User: The target is ribosome maturation factor RimP from Lactobacillaceae: MAQAKNQALLDILEPIIADQGLLLWDLNIKQVGGQKTVEVLVDLPEHQNISMAQITEFTQAVNEALDSAEVDPVPGEYMLDIASPGMDRSLALPWHFAWAKDGDLAVTLALFAAKDGQKKWTGEITDLRDTGLTLQTDQEKLEVNFDEIAKAIVAVQF

The starting nanobody, numbered sequentially, is: QVQLVESGGGSVQAGGSLRLSCAASGKTYSIYAMGWFRQAPGKEREGVAALSIDLGSTYYADSVKGRFTVSLDNAKNTVYLQMNSLKPEDTALYYCAADASDSMDFDLFDDDLYWGQGTQVTVSA

Folding the sequences together gives this model.
């Protein structure tokens, strides 16, 4: 889900992320069943996977920083949910697509409307532009604008 | 499961405006895209507008581009369709639809959509 930035929260998180050598994947403040939830997705740089111990350490540091903040960046009661992006890593921000391309990762795109009879396309990103991307499948190149994409994930290769 | 309830339909004269709402309930966090379809009598159902939950991207059919706007209110789990400069050819039953990942299986892009029951829009000359 696209999320407006909360700069006050980012100002608290970014020093901790830098200190612990982490990568902030995404930050979402959302309502789930009437419960305000702050979702922080973190990983390691350079396509490395964050461990549960690292997530735990980060969570403790974040809780301490939020408890000590003079101004509460997220007013009211909320649940803090800190996790890694997971196996079905969703690509939501422009830099996520650049990250996938940099890692030579295959991605799967679901489109709002079919192209050549297909809504679902899997391949590697060979060109990335402000308005879209080129996806190389095993058969052809697909030119796609971002406004045609309903969902994008890193594809699991077997 | 996801349930979708549309509202906001009605009758207007050409050139008028309507705002449709679609409230989602159930496992709404599993929804990755929502959109609007319409079906006029004797015609096939067609896509009108859609919005990606993750990417924020929007899609519009050529026939409505520039006149209709799709938007999302996360606090209410509600997607809207603002319909401006309505024409008699916009008369149809409008359906809200959601595309969701319901399971942990390997096919994340299931073509089965959740559908609302529809809301009627009638535009008179």
């Amino acid at each position: 889900m696209a999320q407006a930035k909360n700069q006050a929260l980012l100002d608290i998180l970014e020093p901790i992320i830098a200190d612990q050598g982490l990568l902030l994947w995404d930050l979402n403040i959302k309502q789930v069943g009437g419960q305000k939830t702050v979702e922080v997705l973190v990983d390691l740089p350079e396509h490395q996977n964050i461990s549960m111990a690292q997530i735990t350490e980060f969570t403790q540091a974040v809780n301490e920083a939020l408890d000590s903040a003079e101004v509460d960046p997220v007013p009211g009661e909320y649940m803090l949910d800190i996790a890694s992006p997971g196996m079905d890593r969703s690509l939501a921000l422009p830099w996520h697509f650049a990250w996938a391309k940099d890692g030579d990762l295959a991605v799967t795109l679901a489109l709002f409307a079919a192209k050549d009879g297909q809504k679902k396309w899997t391949g590697e990103i060979t060109d990335l532009r402000d308005t879209g991307l080129t996806l190389q499948t095993d058969q052809e190149k697909l030119e796609v604008n971002f406004d045609e994409i309903a969902k994008a994930i890193v594809a699991v290769q077997f | 499961q996801v349930q979708l309830v549309e509202s906001g339909g009605g009758s207007v004269q050409a050139g008028g405006s309507l705002r449709l709402s679609c409230a989602a309930s159930g496992k709404t966090y599993s929804i990755y895209a929502m959109g609007w379809f319409r079906q006029a009598p004797g015609k096939e159902r067609e896509g009108v507008a859609a919005l990606s939950i993750d990417l924020g991207s929007t899609y519009y059919a050529d026939s409505v581009k520039g006149r209709f706007t799709v938007s999302l209110d996360n606090a209410k789990n509600t997607v809207y369709l603002q319909m401006n400069s309505l024409k008699p050819e916009d008369t149809a039953l409008y359906y809200c639809a959601a595309d969701a990942s319901d399971s942990m299986d390997f096919d994340l892009f299931d073509d089965d959509l959740y559908w609302g029951q529809g809301t009627q829009v009638t535009v008179s000359a």

Expert: All structures and outcomes here are computed predictions, not laboratory measurements.

User: What does D54->L/Y59->D/D111->E do? In the nanobody's CDR2, D54 forms a salt bridge with target K151 and Y59 packs against target F112. D111, in CDR3, has no steady contact.

Expert: Predicted binding is greatly reduced, and no reliable pose emerges. Losing a charge pair and an aromatic contact could both matter, but their effects can't be separated.

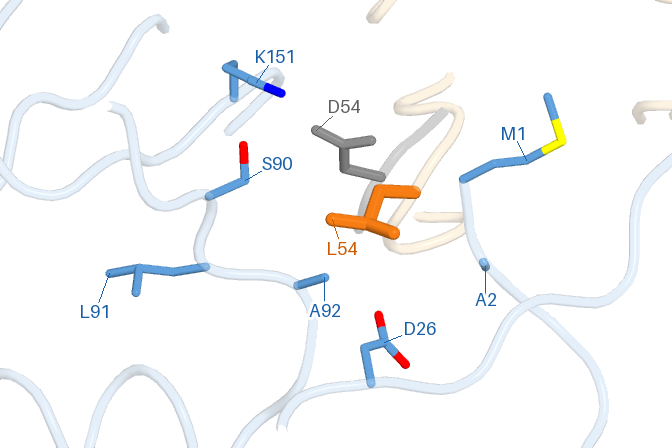
D54->L overlaid on the earlier pose near target K151, with the old side chain gray, the new one orange and target residues blue. Dashes in these pictures mark polar contacts in a single prediction; only those that persist from model to model count as bonds in the text.

User: What about L55->I/F106->T/D111->E? L55 rests on target A92, F97 and I149, CDR3's F106 touches target F158, and D111 has no partner.

Expert: The modelled interaction gets stronger, making this the best design so far. I55 packs against target I149 and K151, T106 and E111 make no lasting contact, and nanobody Y29 gains target V32. Branched isoleucine may fit better, though no single mutation can take the credit.

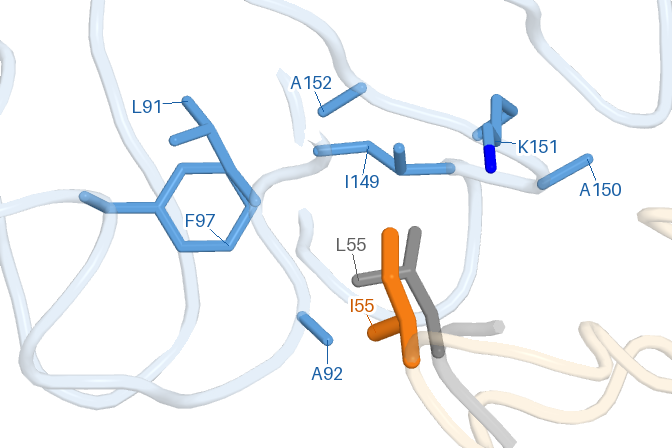
L55->I among target A92, F97, I149 and K151.

User: On that design, what about Y59->E/E111->Q? Y59 lies against target F112, while E111 has no stable contact.

Expert: The calculation strongly disfavors it and finds no dependable pose. Both mutants with an acid at 59 fare badly, plausibly because a carboxylate suits neither target F112 nor the nearby acidic D147 and E148. Neither tests that change alone.

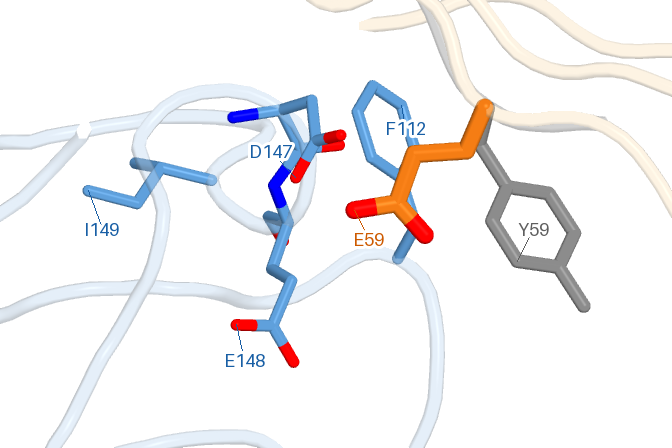
Y59->E overlaid on the earlier pose near target F112, D147 and E148.

User: And A50->G/Y59->W? Both CDR2 residues pack against target F112.

Expert: Predicted binding is improved, and both mutations are kept. G50 only grazes F112, while W59 covers target F112 and A113. The larger ring probably buries more surface, perhaps using room left by glycine.

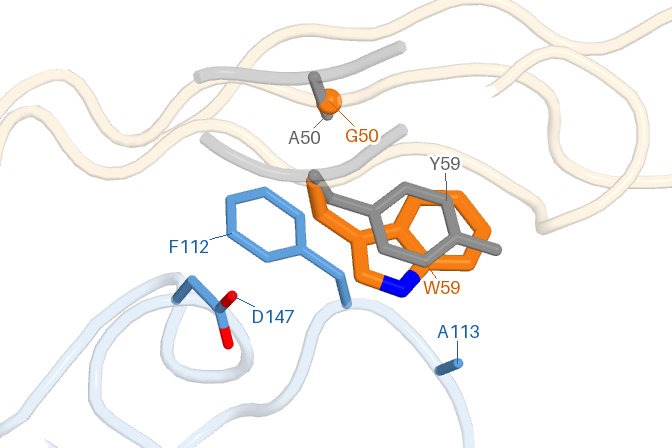
A50->G/Y59->W beside target F112, A113 and D147.

User: How does Y32->N/M104->N/F109->E compare? CDR1's Y32 touches target K151. In CDR3, M104 has no regular partner, and F109 lies across target T108, A110 and K120.

Expert: The modelled interaction gets weaker, so the mutant is dropped. N32 still touches K151, N104 stays free, and E109 loses the ring's contacts. Nanobody L108 picks up target A110, but D54's salt bridge disappears. Replacing nonpolar packing with a charge at 109 is a plausible contributor.

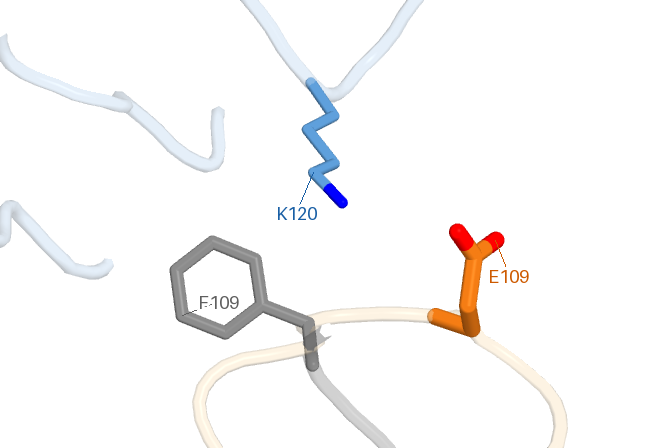
F109->E near target K120, with the old binder overlaid on the new pose.

User: What happens with D105->S? This CDR3 aspartate makes no consistent target contact.

Expert: Predicted binding is essentially unchanged, and D105 stays. Serine finds no partner either, suggesting that this side chain contributes little.

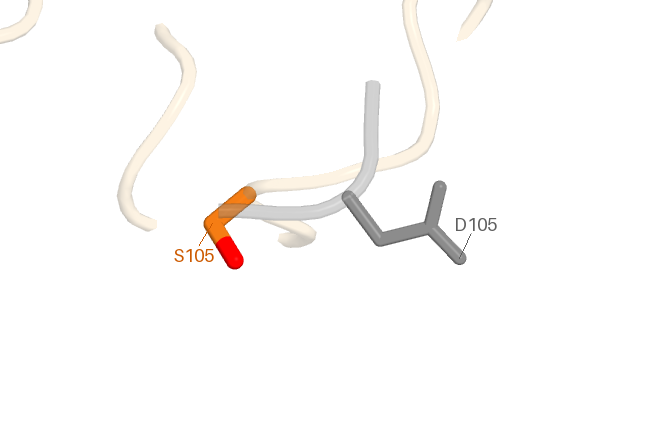
D105->S, with no target residue close enough to draw.

User: What about I53->R/G56->T/M104->V? CDR2's I53 brushes target M1 and Q3, while G56 and M104 lack steady contacts.

Expert: Predicted binding is much weaker, and none is kept. R53 grazes target K30, T56 packs against M1, and V104 skims D88. Arginine near lysine may be repulsive, or the loop may need glycine's flexibility, but the contacts don't settle it.

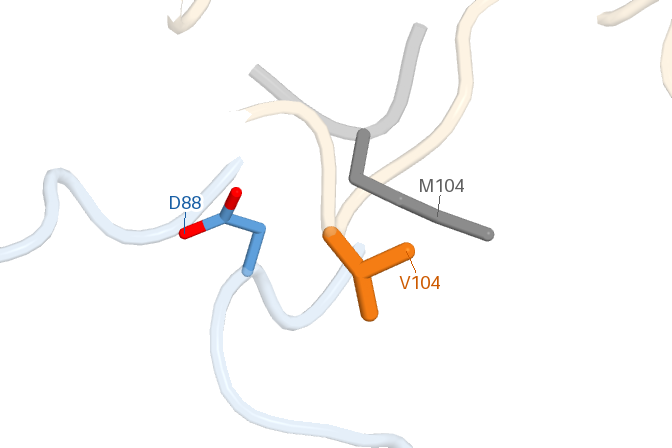
M104->V beside target D88.

User: And S52->Y/S57->V? Nanobody S52 packs against target A150 and hydrogen-bonds to its backbone. S57 touches target D147 and bonds to the backbone of I149.

Expert: This pair is heavily disfavored by the calculation, with no trustworthy pose. Small hydroxyl side chains can reach backbone groups at close quarters, whereas tyrosine probably crowds the site and valine has no hydroxyl.

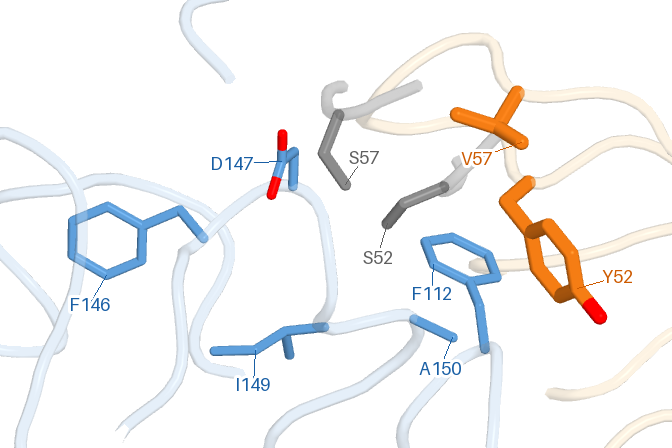
S52->Y/S57->V near target D147, I149 and A150.

User: What does D110->W do? D110, in CDR3, makes only glancing contact with target K120.

Expert: Predicted binding is stronger, giving a new best design so far. W110 packs against target F112 and hydrogen-bonds to its backbone. Nanobody A33 and S52 also gain F112, and Y32 gains target A150, although I55 loses target K151 and S57 its bond to I149. Tryptophan appears to help enclose F112, offering both a broad ring and a hydrogen-bond donor.

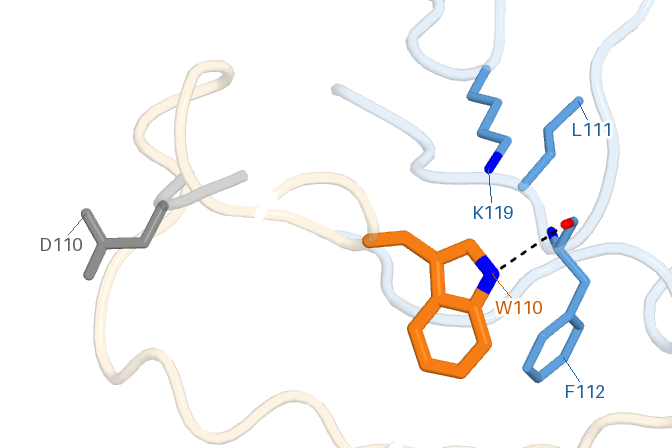
D110->W near target L111, F112 and K119, with the old binder overlaid on the new pose.

User: With W110 in place, what about I53->S? I53 now packs against target A2.

Expert: Predicted binding is reduced, so isoleucine stays. S53 has no steady contact, and the pose shifts. The nanobody regains I55's and S57's earlier contacts, and its D107 pairs with target K120, but Y32, A33 and S52 lose their recent gains. Isoleucine may steady the pose against the target's N-terminus.

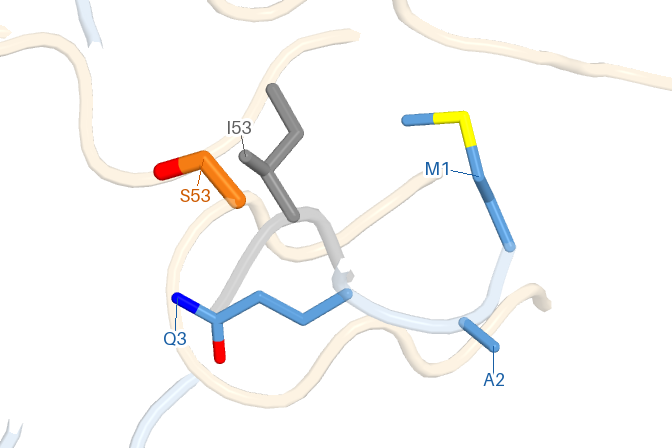
I53->S beside target M1, A2 and Q3.

User: And I53->S/D54->T? That changes both the residue on target A2 and the one salt-bridged to target K151.

Expert: The modelled interaction gets far weaker than in the best design so far, and the mutant is set aside. S53 is again unengaged, and T54 merely brushes target Q3, A92 and A150. The pose shifts with similar packing losses, although nanobody D99 now pairs with K151. The drop exceeds that of I53->S alone, suggesting that D54 matters when I53 is absent.

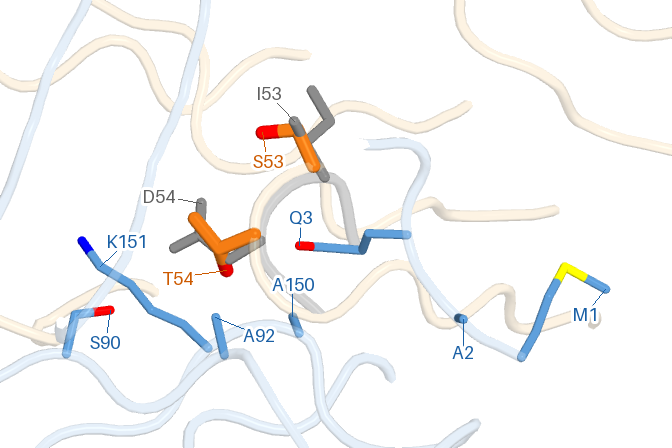
I53->S/D54->T near target A2, Q3, A92, A150 and K151.

User: How about I55->F? Nanobody I55 sits against target I149.

Expert: Predicted binding falls sharply, so I55 remains. F55 reaches target A92, F97 and I149, but nanobody S52 loses its packing on target A150, and S57 loses a bond it had formed to the backbone of target F146. The bulky ring probably pushes CDR2 out of position despite touching more residues itself.

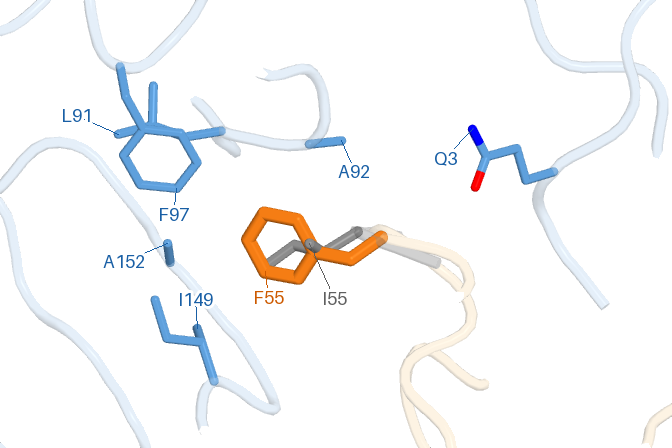
I55->F among target A92, F97 and I149.

User: What about D54->T/M104->A/L108->D? D54 pairs with target K151, while CDR3's M104 and L108 have no stable partners.

Expert: The calculation shows little change, and nothing is carried forward. T54 lightly touches target A92, A150 and K151, A104 stays free, and D108 grazes target K120. Nanobody S57 regains its bond to target I149, while F109 loses a backbone bond to K120. The salt bridge seems dispensable with I53 present, though the other mutations might compensate.

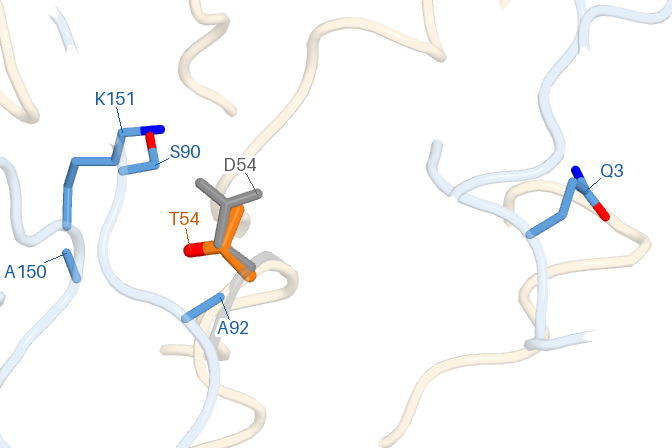
D54->T near target A92, A150 and K151.

User: And L51->R? This CDR2 leucine only skims target F112.

Expert: Predicted binding stays about the same, and leucine is retained. R51 also just skims F112, while nanobody F109 gains target A110. The side chain at 51 probably points mostly away from the interface.

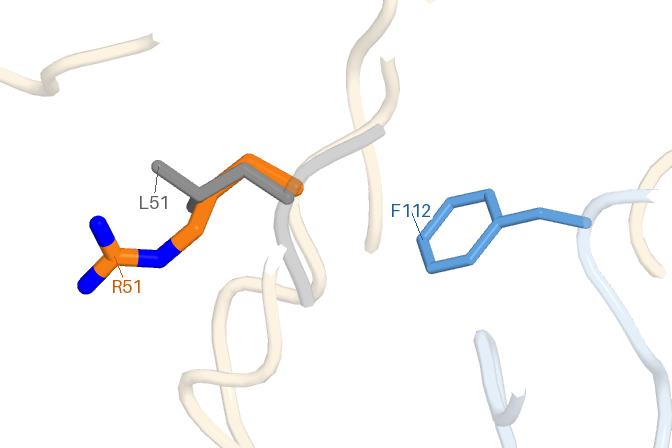
L51->R beside target F112.

User: What does S57->A/W59->N do? S57 bonds to target F146's backbone and touches D147. W59 spans target F112, A113, D147 and E148.

Expert: Predicted binding is far weaker, and the mutant is discarded. A57 makes only faint contacts, while N59 touches F112 and bonds to D147's backbone. The pose shifts: nanobody I55 gains target K151, but F109 loses K151 and its bond to K120, and W110 loses its bond to F112. Removing the hydroxyl and the large ring together probably unsettles both loops.

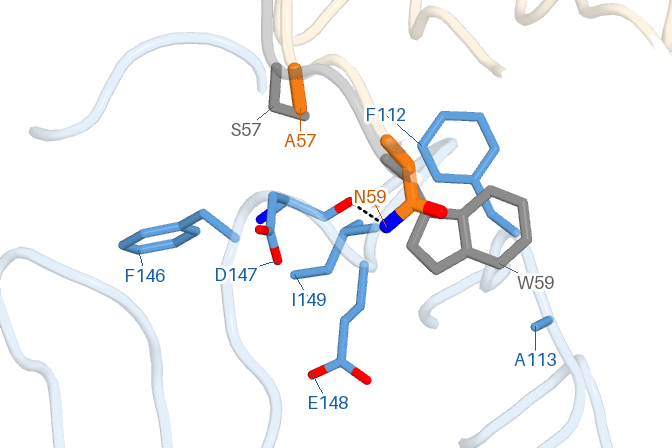
S57->A/W59->N near target F112, A113, F146, D147 and E148.

User: Which design is best overall, and what does this target want?

Expert: The best carries A50->G/L55->I/Y59->W/F106->T/D110->W/D111->E: QVQLVESGGGSVQAGGSLRLSCAASGKTYSIYAMGWFRQAPGKEREGVAGLSIDIGSTWYADSVKGRFTVSLDNAKNTVYLQMNSLKPEDTALYYCAADASDSMDTDLFWEDLYWGQGTQVTVSA

Its predicted binding is much stronger than the starting nanobody's, with moderate confidence in the interface.

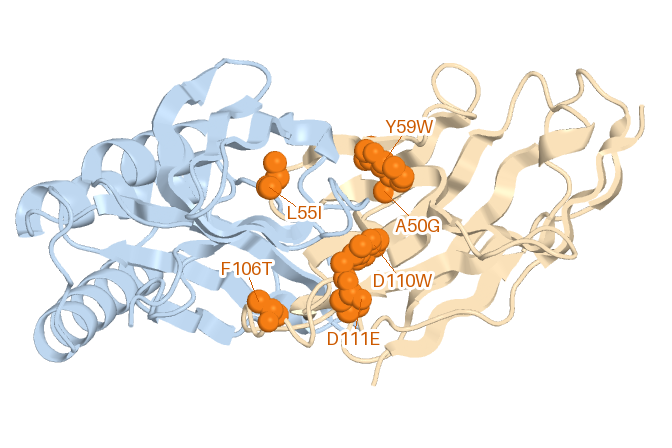
The final complex, with the target pale blue, the nanobody pale orange and changed side chains as orange spheres.

The predictions favor large aromatics around target F112: W110, supported by a single mutation, and W59, introduced alongside G50. They favor small hydroxyl residues at nanobody 52 and 57, bonding to the target backbone from F146 to A150, with isoleucine at 53 against target A2 and at 55 against I149. Nanobody Y32, D54 and F109 meet target K151, though D54 looks replaceable in some settings, and E111 ends up paired with target K120. The substitutions tried at nanobody 51 and 105 matter little.

The calculation argues against phenylalanine at 55 and serine at 53. On evidence from combined mutations, it also disfavors acids at 59 or 109, shrinking W59, and replacing the serines at 52 and 57.